The target is a DUF2007 domain-containing protein from Moorella.

Target sequence: MPDQWVTVAVRDWIEAQLIKGLLESSGFLVRLQAEPLGKVYGLTVSPMGMVLIQVPESLAEQARTLLAAEKGEETSGAG

Starting antibody Fv, with heavy (HC) and light (LC) chains each numbered sequentially: VH: QVQLVQSGAEVKKPGASVKVSCKASGYTFTKYVMNWMRQAPGQGLEWMGWIYSKRGFSTYADKFQGRVTFTLDTSISTAYMELSRLRSDDTAVYYCARSPTGRSSSFALDIWGQGTLVTVSS VL: DVVMTQSPLSLPVTLGQPASISCRSSQSILDIYGNTNLHWYLQKPGQSPQLLIYEVSKRFSGVPDRFSGSGSGTDFTLKISRVEAEDVGVYYCMQFFDGRITFGQGTKLEIK

Here is the predicted structure of the unmutated complex.
């Protein structure tokens, strides 16, 4: 039985693709969805839209935990 | 002026590790992703992965997963790439290159470091 | 992963003549906004790669207008309208999709 997609983060377009790459390398199924007001018929759009980063509901807490556990860069880089 | 300056050439033995640095200047370090590539002698470019300086996330190409680690020191705008368990076929020039984030729809590598030759030989 | 395939791999050209380099992706790299992160780089002998064309067809700052890019779907082309001696080097296409990058094998352009 397929899970429903749930949003685990909202990011700008480039960062959303980076997060998708990160999550997929950890074995998650990931879907990116433009926020409704930011989508324009598949044409080149203004970059104002935010992107919903979605995973199956059964994996959502694991995905949120992985995204929340990030720390080395800000801590080790002092910024 | 925007530039990326890498550490100098290294000679290593098989089984050792190498850590290459890439110091950024002339731009806001946290607005960009740092990518690492390598190029074996006479061969093409190979992407190794990226590290996102704003959040500390890294992704590695499958070939390098488990052997490569990217780190940052944002206080000195410097990225690092460490490759472990070196083999002779890791002999290559290693490059850092930045790509933009934020409102851009482009992930082009607009600024590259000068390259760091790493030679692995017994 | 998306595989990028360039042709030809070796391209001898007479000065002043046109050159054309093909790059094909193993799958569509069109993103949800209708953009395509397909970029071209030139690596001159002894130098780091430098960006020439980004997003299929946009020339990077300082790149002469004899360089042009085109393509759609999975088929992309870099053209040089008149090859000059300074154009010698290896040309790479590169894609970014879903947080990952791959390069084509490179096309070595030489003056014959």
């Amino acid at each position: 039985m397929p899970d429903q997609w749930v949003t685990v983060a909202v990011r700008d377009w480039i960062e959303a693709q980076l997060i998708k790459g990160l999550l997929e390398s950890s074995g998650f199924l990931v879907r990116l969805q433009a926020e409704p007001l930011g989508k324009v018929y598949g044409l080149t759009v203004s970059p104002m839209g935010m992107v919903l980063i979605q995973v199956p509901e059964s994996l959502a807490e694991q995905a949120r935990t992985l995204l929340a556990a990030e720390k080395g860069e800000e801590t080790s880089g002092a910024g | 002026q925007v530039q990326l300056v890498q550490s100098g050439a290294e000679v290593k033995k098989p089984g050792a590790s190498v850590k290459v640095s890439c110091k950024a200047s002339g731009y806001t370090f946290t607005k960009y992703v740092m990518n690492w590539m390598r190029q074996a002698p006479g061969q093409g470019l190979e992407w190794m992965g990226w590290i996102y300086s704003k959040r500390g996330f890294s992704t590695y190409a499958d070939k390098f997963q488990g052997r490569v680690t990217f780190t940052l020191d944002t206080s000195i705008s410097t990225a690092y790439m460490e490759l472990s368990r070196l083999r002779s076929d890791d002999t290559a020039v290693y490059y850092c290159a930045r790509s933009p984030t934020g409102r851009s729809s482009s992930f082009a590598l607009d600024i590259w470091g000068q390259g760091t030759l790493v030679t692995v030989s017994s | 992963d998306v595989v990028m395939t360039q042709s030809p791999l070796s391209l001898p050209v007479t000065l002043g003549q046109p050159a054309s380099i093909s790059c094909r992706s193993s799958q569509s790299i069109l993103d949800i906004y209708g953009n395509t992160n397909l970029h071209w780089y030139l690596q001159k002998p002894g130098q780091s790669p430098q960006l020439l064309i980004y997003e299929v067809s946009k020339r990077f700052s300082g790149v002469p207008d004899r360089f042009s890019g085109s393509g759609s779907g999975t088929d992309f082309t870099l053209k040089i309208s008149r090859v000059e001696a300074e154009d010698v080097g290896v040309y790479y296409c590169m894609q970014f999709f879903d947080g990952r990058i791959t390069f084509g094998q490179g096309t070595k352009l030489e003056i014959k």

All structures and binding outcomes here are computational predictions, and none comes from an assay.

The design bearing HC F57L and LC N37Q is predicted to engage the target more tightly than the starting antibody. HC Leu57 keeps the phenylalanine's contacts with target Ile19, Leu22 and Glu70 but loses Leu67, while the longer LC Gln37 just reaches target Ile14. Either change could be responsible, and this becomes the parent sequence.

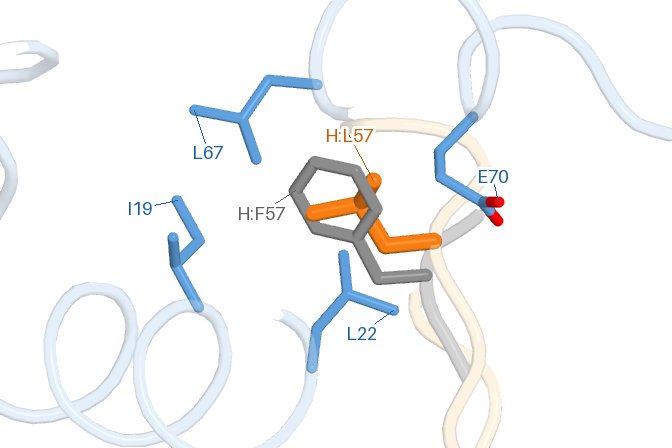
HC F57L beside target Ile19, Leu22, Leu67 and Glu70, with the old side chain gray, the new orange and target residues blue. Each close-up shows one of several predicted models, with close polar atoms joined by dashes; the text follows the consensus of the predictions, so the two can differ.

With HC R103G and LC D31N, the design is predicted to underperform the parent sequence, which stays. LC Asn31 still rests against target Trp13 but lacks the aspartate's hydrogen bond, a plausible cost. HC Gly103 only grazes target Asp12, and the binder shifts.

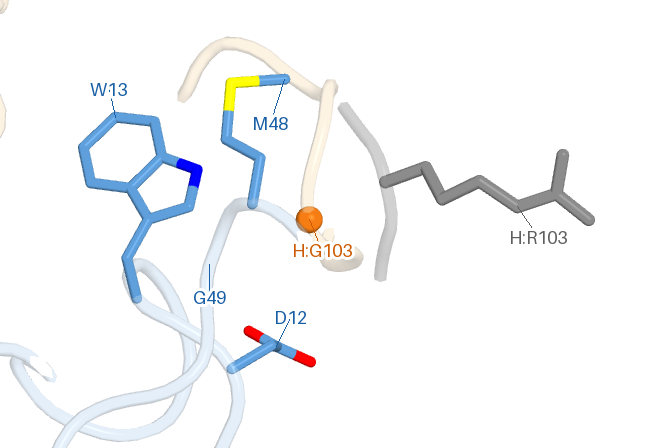
HC R103G near target Asp12, Trp13, Met48 and Gly49.

Given HC L57R, HC S105G and LC Y33F, the design is expected to bind less readily and is dropped. In an altered pose, HC Arg57 gives up target Ile19 and bonds to the Leu66 backbone, so a charge may suit this greasy patch poorly. LC Phe33 trades target Met48 for Pro47, and HC position 105 stays peripheral.

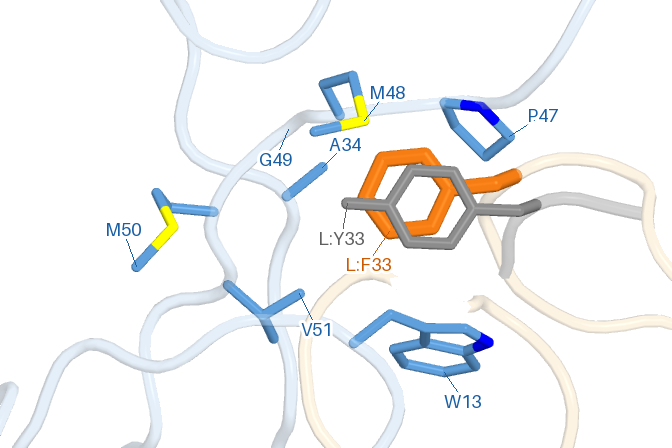
LC Y33F among target Trp13, Ala34, Pro47, Met48 and Val51.

The design carrying HC Y52L, LC Y33F and LC G99A is modelled to hold the target less tightly, leaving the parent sequence in place. As the binder moves, HC Leu52 and HC Arg55 both lose target Glu15. LC Ala99 lacks the glycine's backbone hydrogen bond to target Gln17, while LC Phe33 keeps most of its neighbours.

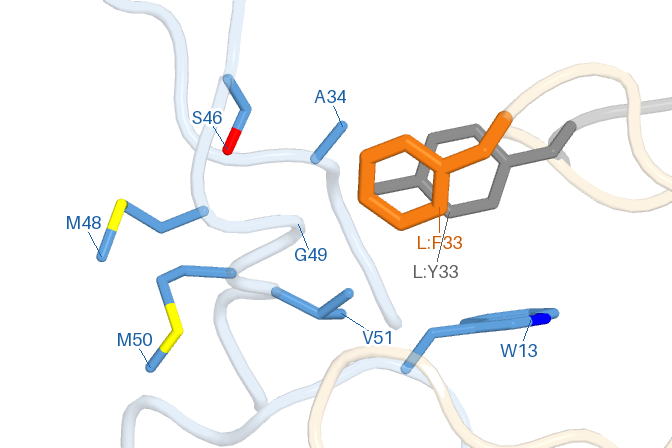
LC Y33F with target Trp13, Ala34, Gly49 and Val51.

The pair HC R55A and LC F96V falls far below the parent sequence in predicted binding and is discarded. Alanine cannot form the arginine's salt bridge to target Glu15, and valine offers less surface to target Gln17 and Leu18. These explanations are tentative, since no reliable bound structure emerges.

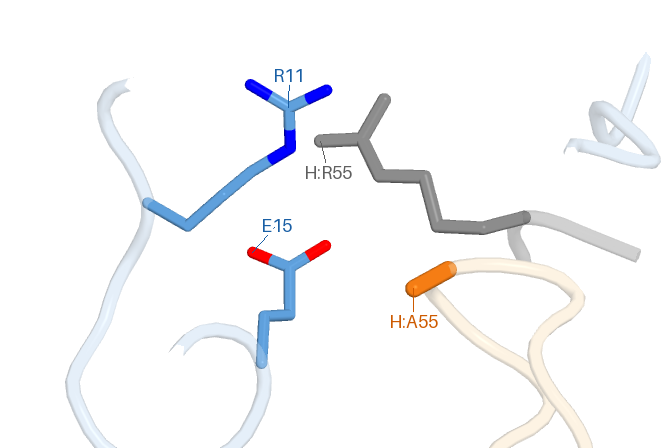
HC R55A beside target Arg11 and Glu15.

With HC S105Y, HC S106I and LC G99S, the design is expected to bind far less readily and is set aside. HC Tyr105 meets target Trp13, and LC Ser99 hydrogen-bonds to target Gln17. However, the binder repositions, separating HC Phe107 from target Leu18 and HC Tyr52 from target Glu15. The new contacts apparently cannot repay that disruption.

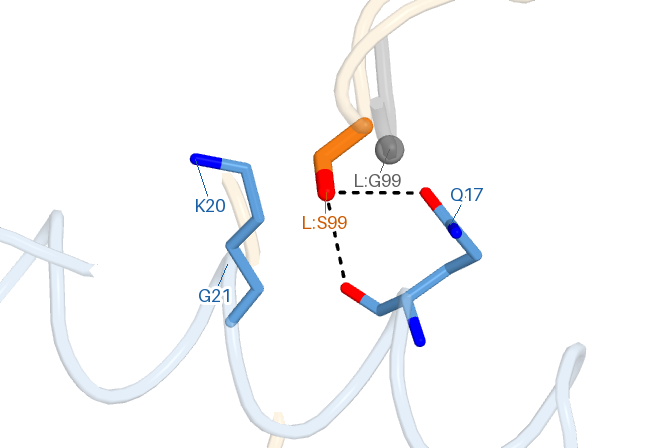
LC G99S near target Gln17, Lys20 and Gly21, with the old binder laid onto the new pose.

The design bearing HC L57F and LC G99S is predicted to engage far less tightly, so neither change is kept. HC Phe57 adds target Leu18, but LC Phe96 loses it, and LC Ser99 forfeits the backbone bond to target Gln17. That close approach may leave little room for a side chain.

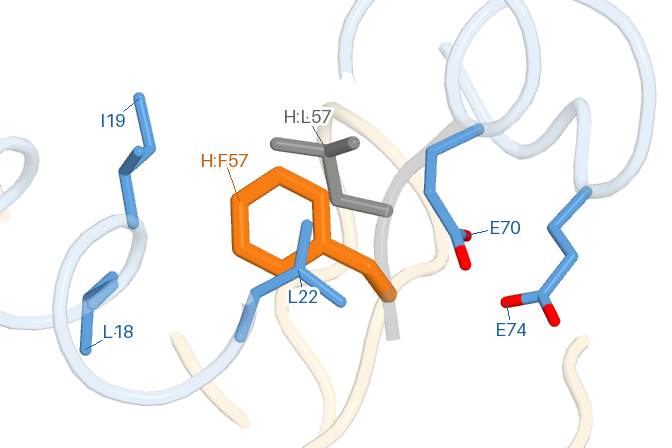
HC L57F against target Leu18, Ile19, Leu22 and Glu70.

Together, HC L57Y, HC S58T and LC Y33F are predicted to outperform the parent sequence, and all carry forward. HC Tyr57 covers target Ile19 and Leu22 as leucine does, and adds a hydrogen bond to the Leu67 backbone. HC Thr58 skims target Leu22 and Ser25, while LC Phe33 retains target Trp13, Ala34 and Val51. The new bond may help, but its effect is not isolated.

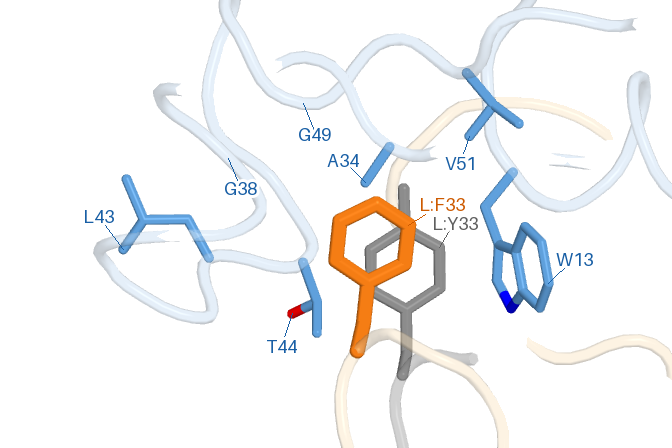
LC Y33F beside target Trp13, Ala34 and Val51.

Given HC G102N and LC D98E, the design is expected to bind less readily, and the parent sequence stands. LC Glu98 preserves the salt bridge to target Lys20 and avoids the like charge of Glu24, while HC Asn102 remains marginal. HC Thr101 loses target Ile14, but otherwise the contacts explain little.

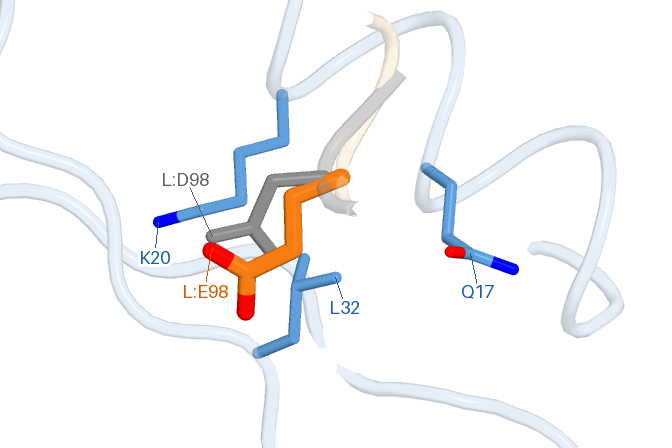
LC D98E near target Gln17, Lys20 and Leu32.

The design carrying HC W50Y and HC Y57S is modelled to bind far less tightly and is dropped. HC Tyr50 still meets target Leu18. HC Ser57 keeps target Leu22 but loses Ile19 and the Leu67 bond, suggesting that a hydroxyl needs the ring's reach and bulk here.

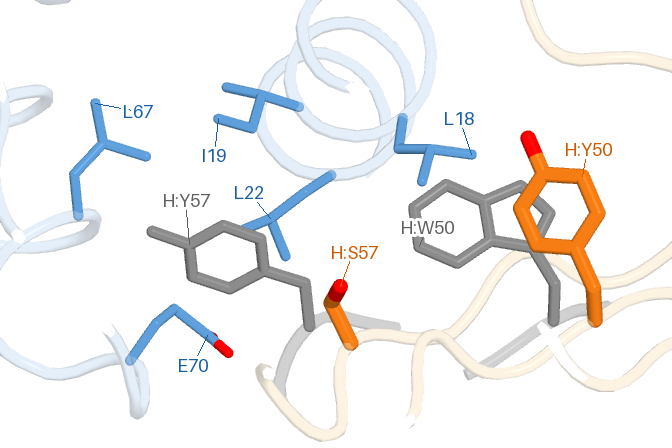
HC Y57S and HC W50Y with target Leu18, Ile19, Leu22 and Leu67.

Combining HC Y57S, HC R103N and LC D31N gives a design predicted to trail far behind the parent sequence, which remains. HC Ser57 exchanges all the tyrosine's partners for target Glu70, and LC Asn31 loses the aspartate's hold on target Trp13. A new bond from the HC Asn103 backbone to that tryptophan seems insufficient compensation.

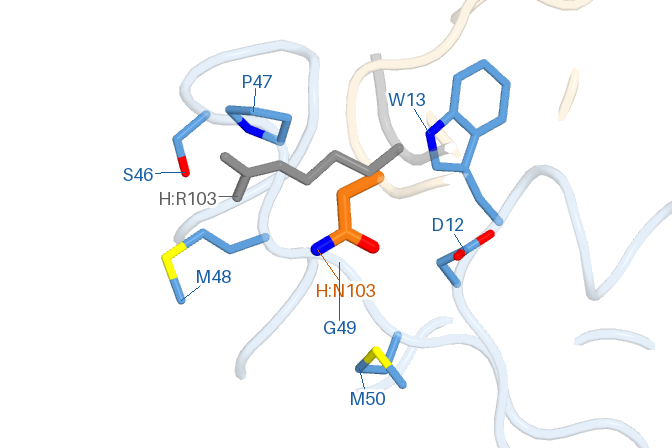
HC R103N near target Asp12, Trp13 and Pro47.

With HC V33I, HC R55S and HC Y57I, the design is expected to bind far less readily and is discarded. In the parent sequence, HC Val33 lies against target Leu18, HC Arg55 only brushes target Lys71, and HC Tyr57 bonds to target Leu67. Losing the tyrosine may matter, but the new pose is too uncertain to interpret.

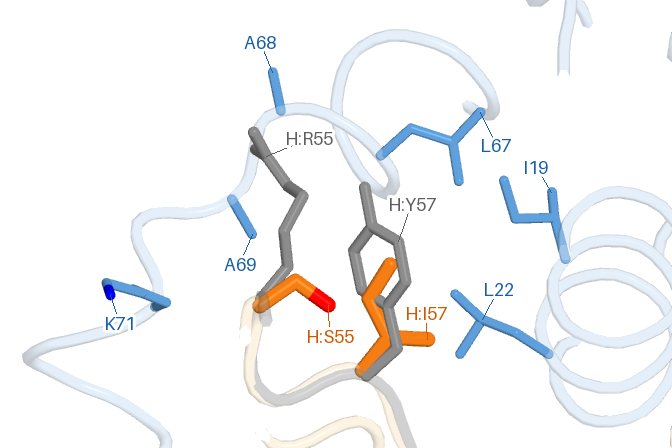
HC Y57I and HC R55S, laid onto the earlier pose, near target Ile19, Leu22, Leu67 and Lys71.

The design bearing LC I32H and LC Q37M is predicted to engage less tightly and is not kept. LC His32 retains target Trp13 and Ala34 but loses Gln33, perhaps because a polar ring fits less well than isoleucine. LC Met37, like the glutamine, makes only glancing contact.

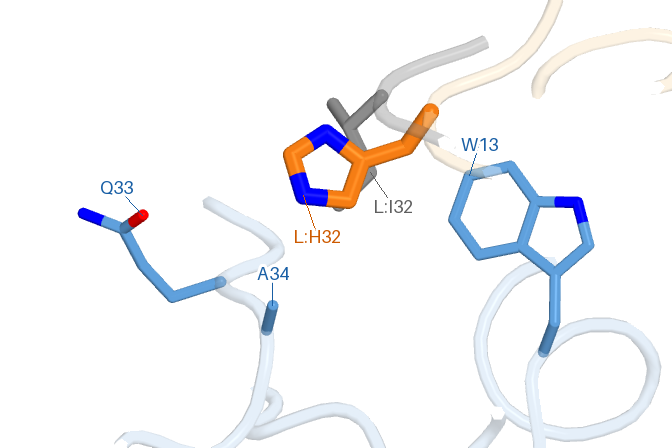
LC I32H beside target Trp13, Gln33 and Ala34.

The pair HC T59W and HC G102N is predicted to underperform by a wide margin, so the parent sequence stays. HC Thr59 hydrogen-bonds to the backbone of target Gly21 and Leu22, whereas tryptophan merely leans on Gly21 and Ser25. Those lost bonds are a likely cost, as HC Asn102 keeps the glycine's faint contacts.

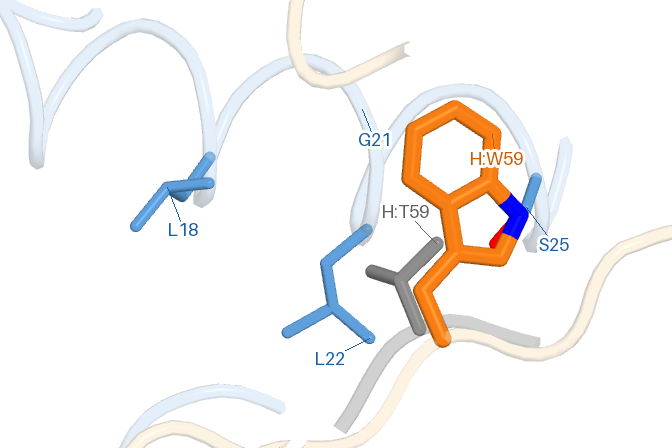
HC T59W against target Leu18, Gly21, Leu22 and Ser25.

Given HC S105R and LC F97K, the design is expected to bind more readily and becomes the parent sequence. Like their predecessors, HC Arg105 hardly reaches target Ile14 and LC Lys97 only skims target Gln17, so direct contacts do not explain the gain. Added positive charge might complement the target's acidic residues.

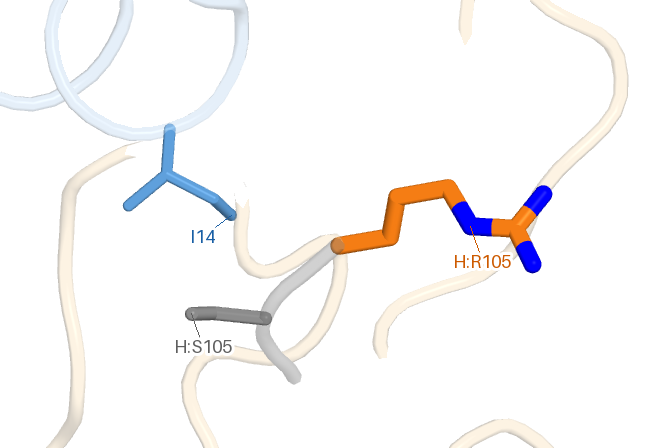
HC S105R near target Ile14.

The design carrying HC S53P, HC Y57F and LC G99A is modelled to bind far less tightly and is dropped. In a shifted pose, HC Phe57 loses the hydrogen bond to target Leu67, and LC Ala99 loses the one to target Gln17. HC Pro53 makes no lasting contact, though it could reshape its loop.

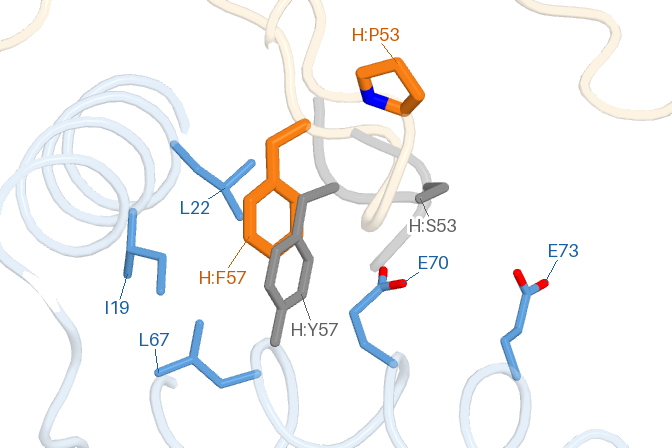
HC Y57F and HC S53P with target Ile19, Leu22, Leu67 and Glu70.

The best design overall carries HC F57Y, S58T and S105R with LC Y33F, N37Q and F97K. It is predicted to bind far better than the start, with moderate confidence in its interface.

Final sequence: VH: QVQLVQSGAEVKKPGASVKVSCKASGYTFTKYVMNWMRQAPGQGLEWMGWIYSKRGYTTYADKFQGRVTFTLDTSISTAYMELSRLRSDDTAVYYCARSPTGRSRSFALDIWGQGTLVTVSS VL: DVVMTQSPLSLPVTLGQPASISCRSSQSILDIFGNTQLHWYLQKPGQSPQLLIYEVSKRFSGVPDRFSGSGSGTDFTLKISRVEAEDVGVYYCMQFKDGRITFGQGTKLEIK

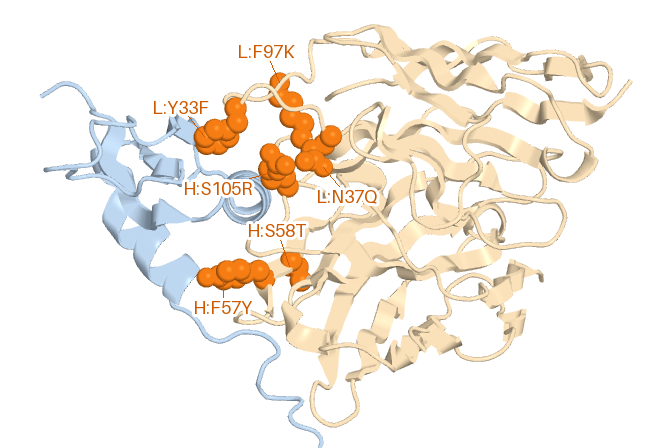
The final complex, with the target pale blue, the binder pale orange and side chains that differ from the start as orange spheres.

The predictions favor aromatic cover for the target's helical face, with HC Trp50, HC Phe107 and LC Phe96 gathered around target Leu18. At HC position 57 they favor tyrosine, which covers target Ile19 and Leu22 while bonding to the Leu67 backbone. Around target Trp13, they favor a hydrogen-bonding LC Asp31 beside hydrophobic LC Ile32 and LC Phe33.

Small residues appear suited to approaching the target backbone, as HC Thr59 and LC Gly99 do. Complementary charges complete the final model: HC Lys54 pairs with target Glu15, LC Asp98 with target Lys20, and LC Arg100 with target Glu24.

The predictions disfavor adding a side chain at LC position 99, putting asparagine at LC 31 or bulk at HC 59, and shrinking HC Arg55, HC Tyr57 or LC Phe96. Because every design combines changes, each of these preferences remains an inference.